User: A phenylalanine on one of the target's strands sits amid the charged residues of nearby helices, and a nanobody is modelled against that site. The target is a RelE/ParE family toxin from a type II toxin-antitoxin system.

The target sequence is: MRTIVFTPDAHDDIDTAHHWYEQRRAGLGATFESAIEAALAQVQRAPERLPLTVEPFRRVAVRRFPHHIYYRFDAQRIVVLLVFRTAQDPAKALGRLSAH

The starting nanobody is: QVQLVESGGGLVQTGGSLRLSCAASGRPISDYAMGWFRQAPGKEREFVSSITRSGGDTFYANSVKGRFTISRDNAKNTVYLQMNSLKAEDTAVYYCAAVRLLSFGLDKEEVFYYWGQGTQVTVSS

A model of the two together, with the target as the first chain:
């Protein structure tokens, strides 16, 4: 089982989204974070089976929320790079990934 | 962004006790798993103890089991480390750390993202 770590960008993405959802409805931020945890469990089972965005980065959808998780992995770790809101321009995700 | 400030360090004799506090601000600690790490001079930072977001699980390095207790008080937005039966080898700077979302791997420094500035604990005979 690989260690999951988050980059500063991914931490900031989650923090920002959590507070946005909480402002819409109390408890929705917690529901969002549970959906992220479920998506990461899917990545843990078979990190190589999810779609490549651009080598070496892959993505997974967050069920019932408009976010994608972008990650890379090796034998020891899964590195979560972004938790990106899909309503944004996809070019922004590519630009942010290029800094990694 | 959560900010963490440790306090309660100091000089204590072997066999004594200290209680470290980690006061959080900016975010409620109920959203975070919390940990304590320590670094002695010339050594790498090492795991001491951690507690899950829910408080349901606690973890301890073998060197501190039975002597140290981690706890959280979400109402005060504070995490504690009660240190009993202190030994010279416990001398170190103690750091509080936090991470959102993760419930495993909480004995690994790389899992934690937010860090305090540290508080010095010195154990003398």
């Amino acid at each position: 089982m690989r260690t999951i770590v988050f980059t500063p960008d991914a931490h900031d993405d989650i923090d920002t989204a959590h507070h946005w959802y909480e402002q819409r409805r109390a408890g929705l931020g917690a529901t969002f974070e549970s959906a992220i945890e479920a998506a990461l469990a899917q990545v843990q089972r078979a990190p190589e089976r999810l779609p490549l965005t651009v080598e070496p980065f892959r993505r997974v959808a967050v069920r019932r929320f408009p976010h994608h998780i972008y990650y890379r992995f090796d034998a020891q770790r899964i590195v979560v790079l972004l938790v990106f809101r899909t309503a944004q321009d996809p070019a922004k995700a590519l630009g942010r990934l290029s800094a990694h | 962004q959560v900010q963490l400030v440790e306090s309660g360090g100091g000089l204590v004799q072997t066999g004594g006790s200290l209680r470290l506090s980690c006061a959080a601000s900016g975010r409620p600690i109920s959203d975070y798993a919390m940990g304590w790490f320590r670094q002695a001079p010339g050594k790498e930072r090492e795991f001491v103890s951690s507690i899950t977001r829910s408080g349901g699980d606690t973890f301890y390095a073998n060197s501190v089991k039975g002597r140290f207790t981690i706890s959280r008080d979400n109402a005060k937005n504070t995490v504690y480390l009660q240190m009993n039966s202190l030994k010279a080898e416990d001398t170190a700077v103690y750091y509080c750390a936090a991470v959102r979302l993760l419930s495993f791997g909480l004995d690994k420094e790389e899992v934690f993202y937010y860090w305090g500035q540290g508080t010095q604990v010195t154990v003398s005979s």

How do they meet?

Expert: All structures and mutation effects here are computed, not measured. Numbering runs sequentially along each chain, with no antibody scheme. The binder's CDR3 loop covers that phenylalanine, Phe6, and the strand around it, while binder arginines from all three CDR loops reach the target's Asp15, Glu33 and Glu37. Each step is compared with the baseline, the best design so far.

User: What happens with L101F, K108G and E110R?

Expert: Predicted binding is much weaker, and no reliable pose emerges. In the baseline, Leu101 nestles against the target's Phe6 and Ile14, Lys108 hydrogen-bonds to its Thr3, and Glu110 pairs with its Arg77. Phenylalanine may crowd the first site, glycine has no side chain to bond with, and arginine would face a like charge.

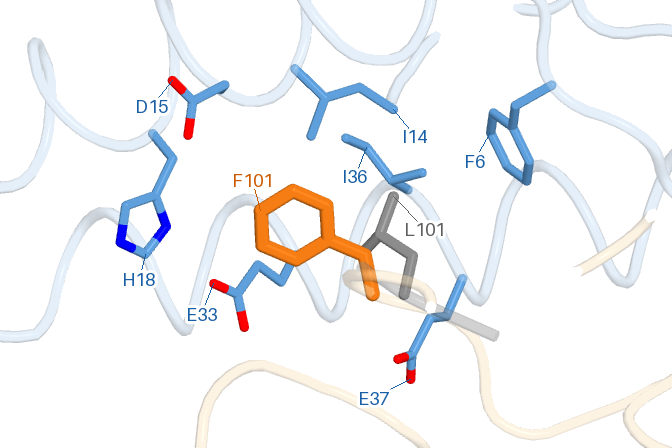
L101F is shown near target Phe6, Ile14 and Glu33, with the old side chain gray, the new one orange and target residues blue. Here and below, any dashes link polar atoms that lie close in one sampled model; the text goes by what most predictions agree on, which may be fewer bonds.

User: And R27Y, L101G and L102A?

Expert: These are predicted to impair binding severely, leaving the placement uncertain. Tyrosine cannot reproduce Arg27's salt bridge to target Asp15, and shrinking both leucines probably strips the hydrophobic cover from target Ile4, Phe6 and Ile14.

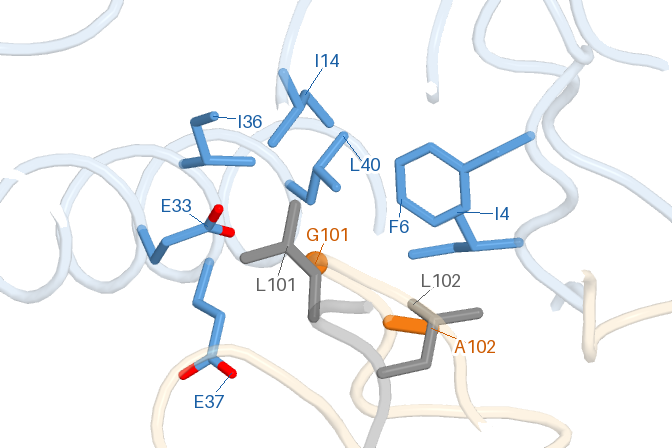
L101G and L102A are shown with target Ile4, Phe6 and Ile14.

User: What about K108E with Y113H?

Expert: Predicted affinity falls steeply, with no trustworthy structure to inspect. Glutamate reverses the charge of the residue that bonds to target Thr3. Histidine is smaller and more polar than Tyr113, which rests on target Pro8 and His11. Either could be responsible.

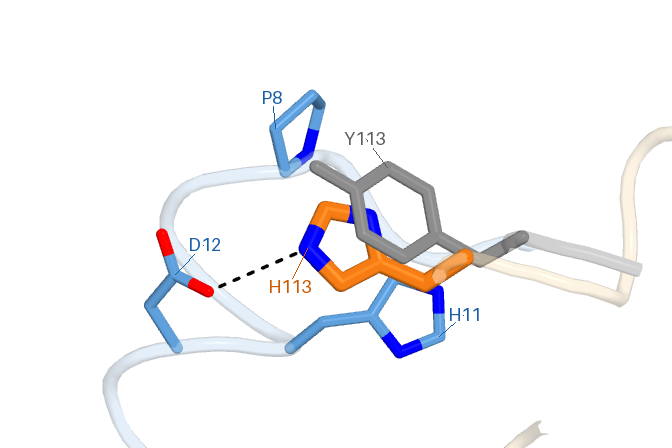
Y113H is shown beside target Pro8, His11 and Asp12.

User: How do Y32I, R100L and Y113G fare?

Expert: The calculation strongly disfavors them and settles on no pose. Binder Tyr32 only grazes target Asp15, but Arg100 bridges both Asp15 and Glu33, which leucine cannot do. Glycine also gives up the packing on target Pro8 and His11.

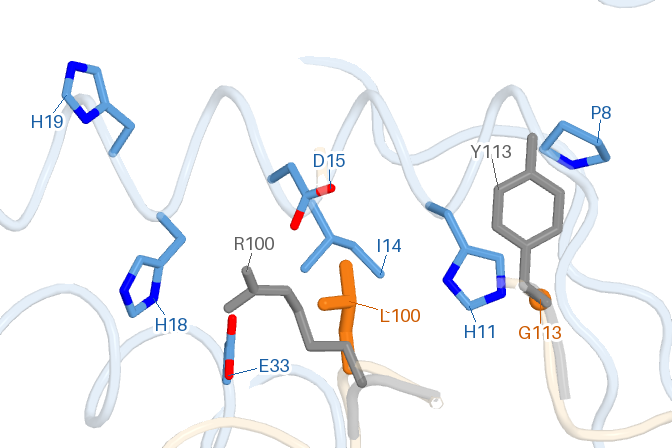
R100L and Y113G are shown with target Pro8, His11, Asp15 and Glu33.

User: Suppose the mutations are D31T, V111A and Y113F.

Expert: Predicted binding is weaker, and the pose is again unreliable. Binder Asp31 merely brushes target His18, Val111 skims the target's strand, and phenylalanine keeps the ring of Tyr113. These contacts offer no clear explanation.

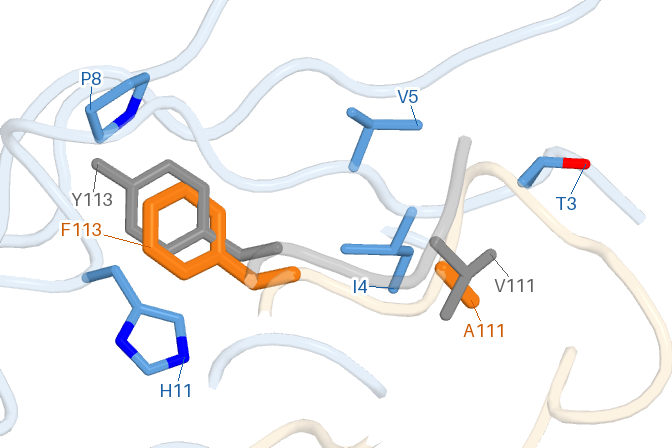
Y113F and V111A are shown near target Thr3, Ile4, Val5, Pro8 and His11.

User: What do Y32W and R53K do?

Expert: Predicted affinity is essentially unchanged. Lys53 keeps the salt bridge to target Glu37 but drops the one to Glu33. Trp32 loses tyrosine's faint touch on target Asp15, while binder Tyr114 gains a hydrogen bond there, perhaps compensating. The starting design remains the baseline.

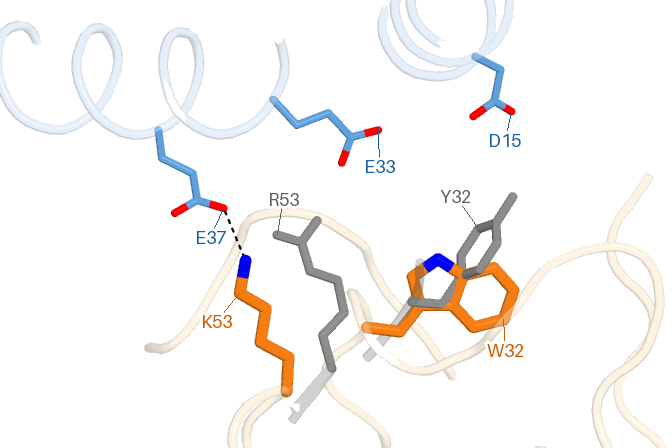
R53K and Y32W are shown with target Asp15, Glu33 and Glu37.

User: And K108H, E110V and Y113D?

Expert: They are predicted to weaken binding greatly, and the new contacts cannot be read reliably. Valine forfeits Glu110's salt bridge to target Arg77, histidine may fall short of target Thr3, and aspartate puts a charge where a ring lay on target Pro8 and His11.

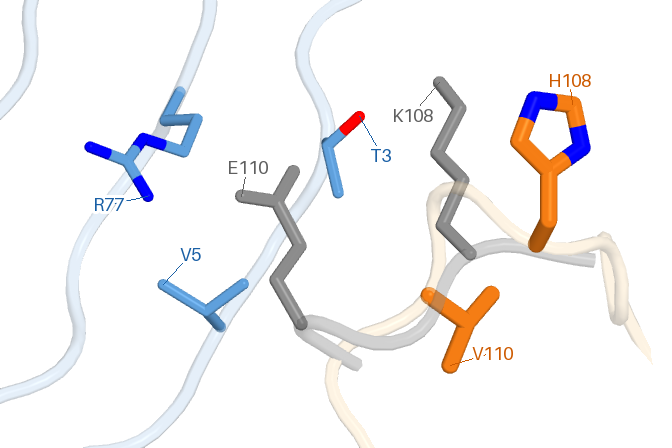
E110V and K108H are laid onto the earlier design's pose, beside target Thr3, Val5 and Arg77.

User: What comes of L101P, L102F and Y114M?

Expert: A large drop in predicted affinity, with no dependable pose. Binder Tyr114 hardly reaches target His11, so suspicion falls on the leucines covering target Phe6. Proline constrains the loop's backbone, and phenylalanine may be too bulky next to it.

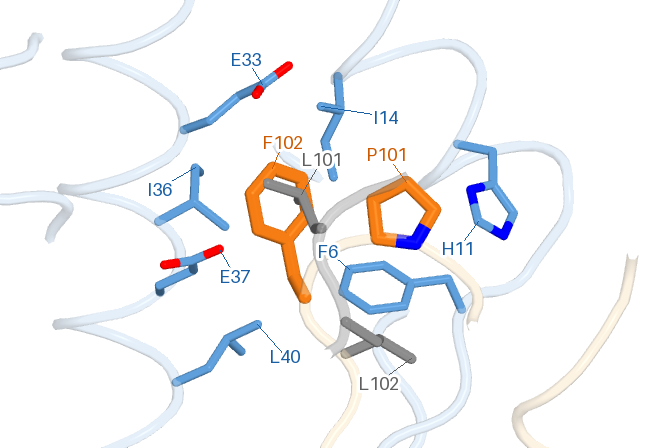
L102F and L101P are shown with target Phe6, Ile14, Ile36 and Leu40.

User: How about L101I, G105Q and V111T?

Expert: Predicted binding is stronger, and all three enter the baseline. Ile101 keeps leucine's contacts with target Phe6, Ile14 and Glu33, trading Glu37 for the hydrophobic Ile36. Gln105, where glycine made no lasting contact, lies against target Thr3 and Ile4 and hydrogen-bonds to the Ile4 backbone. Thr111 loses valine's light touch on that strand, and binder Ser103 and Phe104 now engage target Glu37. Better packing and the new backbone bond are plausible causes, though neither is isolated.

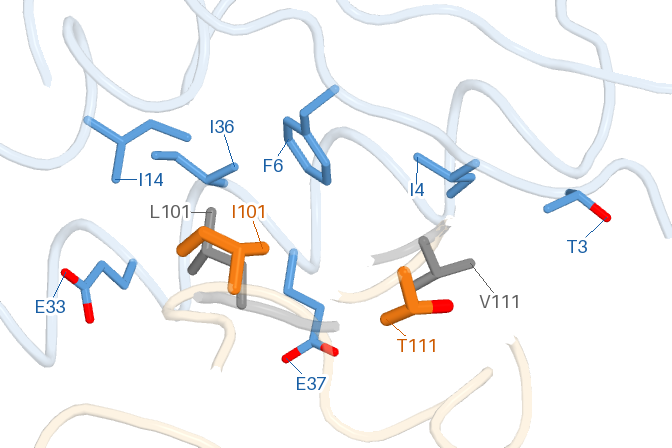
L101I and V111T are shown with target Thr3, Ile4, Phe6, Ile14 and Ile36.

User: What happens with R27W, R100E and Y113K?

Expert: The set is heavily disfavored by the calculation, and no convincing pose remains. Both binder arginines pair with target Asp15, and glutamate at 100 would probably be repelled by Asp15 and Glu33. Lysine also replaces the ring lying on target Pro8 and His11.

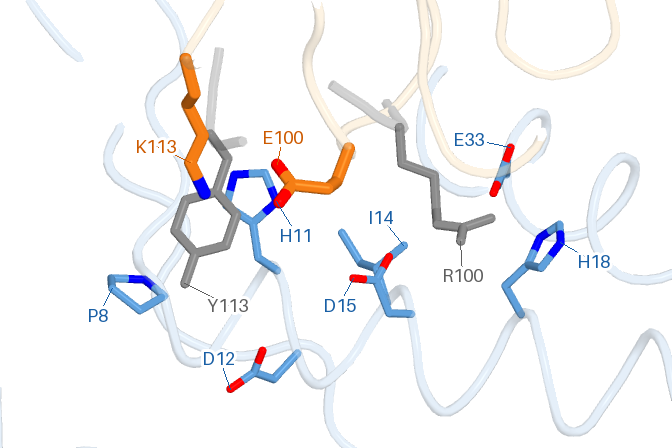
R100E and Y113K are shown with target Pro8, His11, Asp15 and Glu33.

User: And P28T, M34V and G55D?

Expert: These are predicted to improve binding and are carried forward. None of these CDR1 and CDR2 positions holds a steady contact with the target, before or after, so contacts do not explain the gain. An effect on loop shape is conceivable.

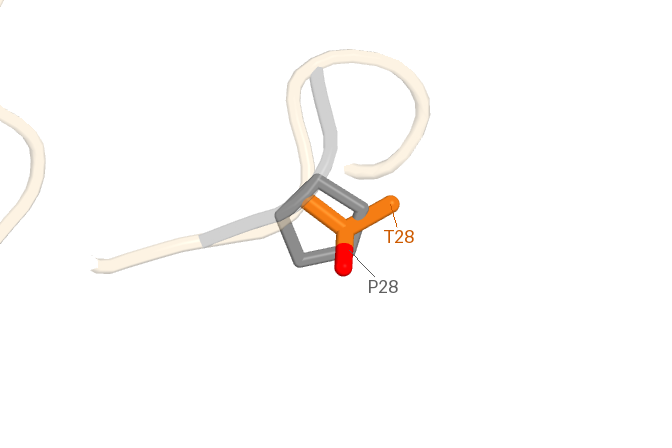
P28T is shown, with no target residue near enough to draw.

User: What about R100K, S103A and Y113F?

Expert: Predicted affinity falls sharply, and the pose becomes uncertain. Lysine keeps the charge but lacks the broad guanidinium group with which Arg100 engages target Asp15, His18 and Glu33. Alanine removes the side-chain hydrogen bond to target Glu37, and phenylalanine drops a hydroxyl near target Pro8 and His11.

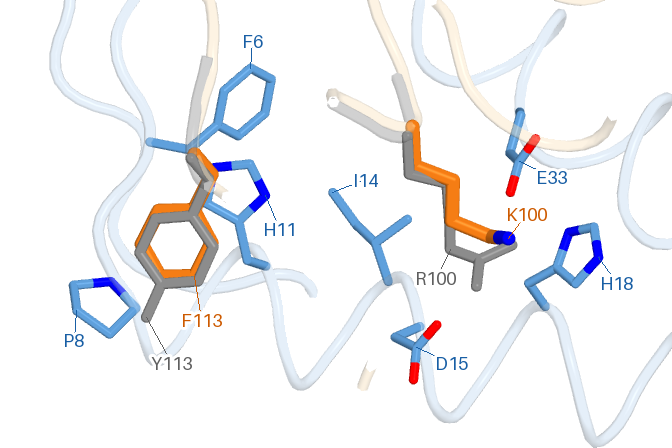
R100K and Y113F are shown with target Pro8, His11, Asp15, His18 and Glu33.

User: How do Y113V and Y114R fare?

Expert: They are predicted to strengthen binding greatly, and both join the baseline. Val113 keeps the packing on target His11 but leaves Pro8, while Arg114 only brushes His11, as tyrosine did. Elsewhere, binder Val99 meets target Phe6, and binder Gln1 and Arg27 add contacts with Asp15, although Arg100 loses its hydrogen bond to target His18. Compact valine may let the binder settle differently, and arginine may suit the nearby acids, but their effects cannot be separated.

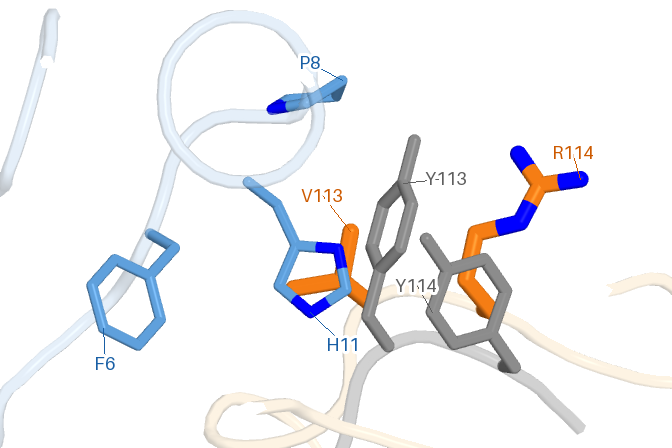
Y113V and Y114R are shown with target Phe6, Pro8 and His11.

User: What do D31E, Y32E and R114K do?

Expert: Predicted binding is far weaker. Glu31 gains a hydrogen bond to target His18 and Lys114 leans on His11, but Glu32 loses the bond that Tyr32 now makes to target Asp15. The binder's Val99 also leaves Phe6, and its Gln1 lets go of Asp15. Extra negative charge near that aspartate may be the trouble.

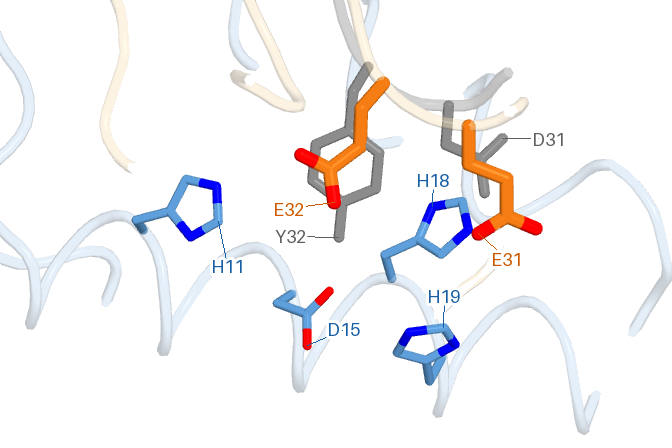
D31E and Y32E are shown with target His11, Asp15, His18 and His19.

User: And V99Q, R100K and K108H?

Expert: Together they are predicted to impair binding badly. Polar Gln99 abandons target Phe6, Lys100 keeps the salt bridge to Glu33 but loses Asp15 and His11, and His108 no longer hydrogen-bonds to target Thr3. Binder Glu110 also parts from Arg77, so the cost is probably spread across the interface.

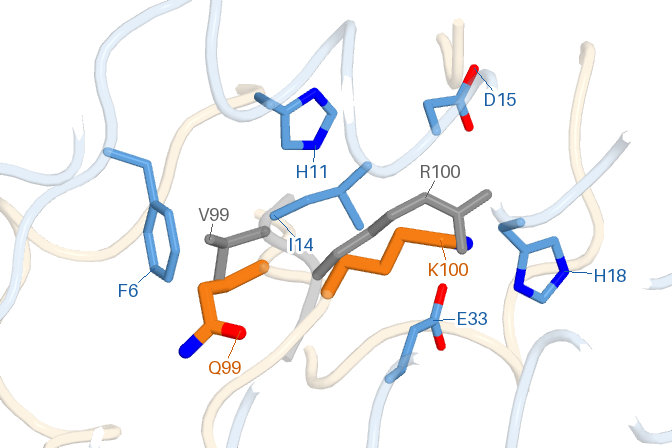
R100K and V99Q are shown with target Phe6, His11, Asp15 and Glu33.

User: What about I101L, V113N and R114Y?

Expert: Predicted affinity falls a long way. Leu101 reaches neither target Ile36 nor Glu37, both touched by isoleucine, and Tyr114 makes no steady contact. Asn113 adds a hydrogen bond to target His11, yet binder Gln1 and Tyr32 lose theirs to Asp15. The restored leucine and tyrosine may contribute, but so may the asparagine.

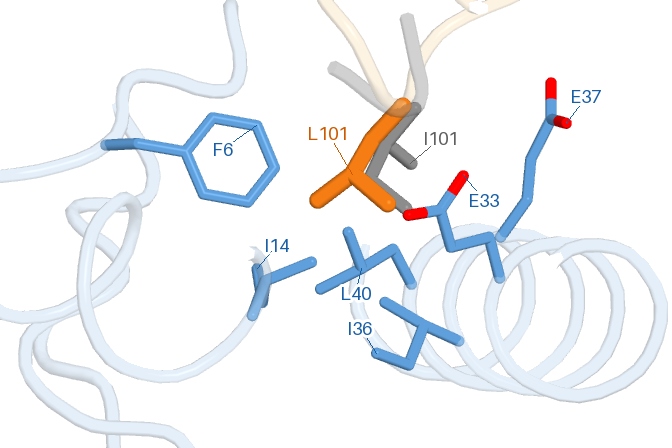
I101L is shown with target Phe6, Ile14, Glu33, Ile36 and Glu37.

User: Suppose the mutations are R27N, R53Y and V113L.

Expert: The calculation strongly disfavors them. Asn27 loses the salt bridge to target Asp15, and Tyr53 exchanges the one to Glu33 for a hydrogen bond to Glu37. Leu113 reaches target Phe6 as well as His11, but binder Arg100 loses its backbone bond to His11. Removing two positive charges from an acidic surface is a likely cause.

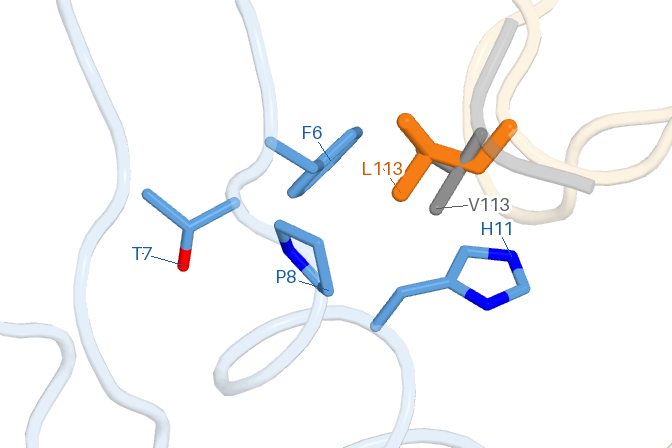
V113L is shown with target Phe6, Thr7, Pro8 and His11.

User: How do D31S, R100K and V113Q fare?

Expert: Once more, predicted binding is much weaker. Ser31 grazes the target as aspartate did, and Gln113 adds packing on target Pro8. Lys100 again bridges only Glu33, and binder Glu110 loses target Arg77. The recurring loss of the Asp15 salt bridge suggests that lysine cannot span both acids.

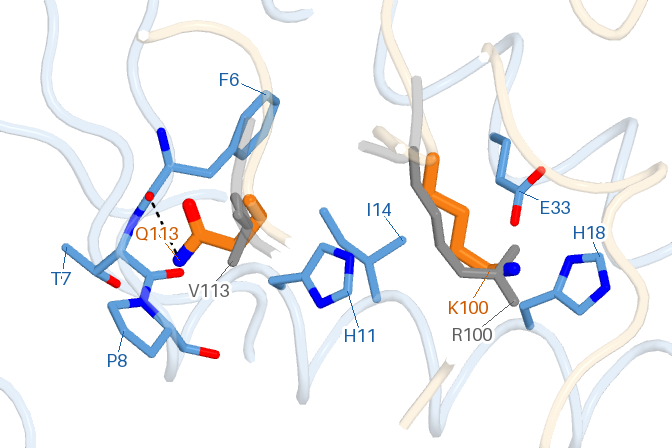
R100K and V113Q are shown with target Pro8, His11, His18 and Glu33.

User: Which design is best overall?

Expert: The one carrying P28T, M34V, G55D, L101I, G105Q, V111T, Y113V and Y114R. Its predicted binding is far stronger than the starting design's, and its interface is modelled with confidence.

Its sequence is: QVQLVESGGGLVQTGGSLRLSCAASGRTISDYAVGWFRQAPGKEREFVSSITRSDGDTFYANSVKGRFTISRDNAKNTVYLQMNSLKAEDTAVYYCAAVRILSFQLDKEETFVRWGQGTQVTVSS

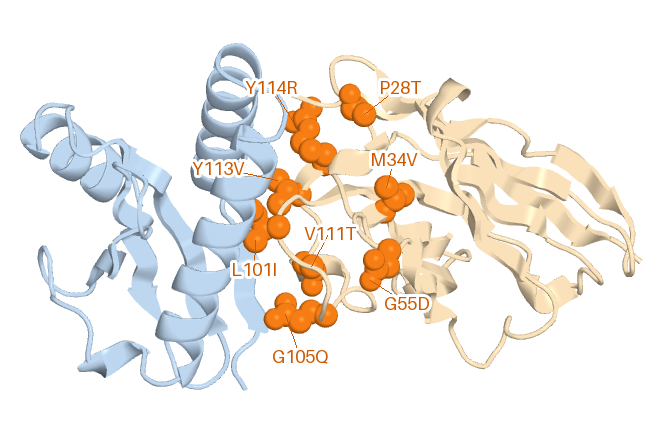
The whole final complex is shown with the target pale blue, the binder pale orange and the side chains that differ from the start as orange spheres.

User: What does this target want from a binder?

Expert: The predictions favor an aliphatic center with matched charges around it, though mutations always come in groups, so individual preferences are inferred. Binder Val99, Ile101, Leu102 and Phe104 together cover the target's Ile4, Phe6, Ile14 and Ile36. Arginine at 100 spans target Asp15 and Glu33, supported by binder Arg27 and Tyr32 at Asp15 and by a positive residue at 53.

Along the target's strands, the favored design has Gln105 bonding to the Ile4 backbone, Lys108 bonding to Thr3 and Glu110 pairing with Arg77. Beside target His11, it has a compact valine at 113, followed by arginine.

The predictions disfavor variants that replace Arg100, even with lysine, put glycine, proline or an aromatic ring at 101, bring negative charge toward Asp15, or remove the acid facing Arg77. An added hydrogen bond or packing contact does not rescue predicted binding when these central interactions are lost.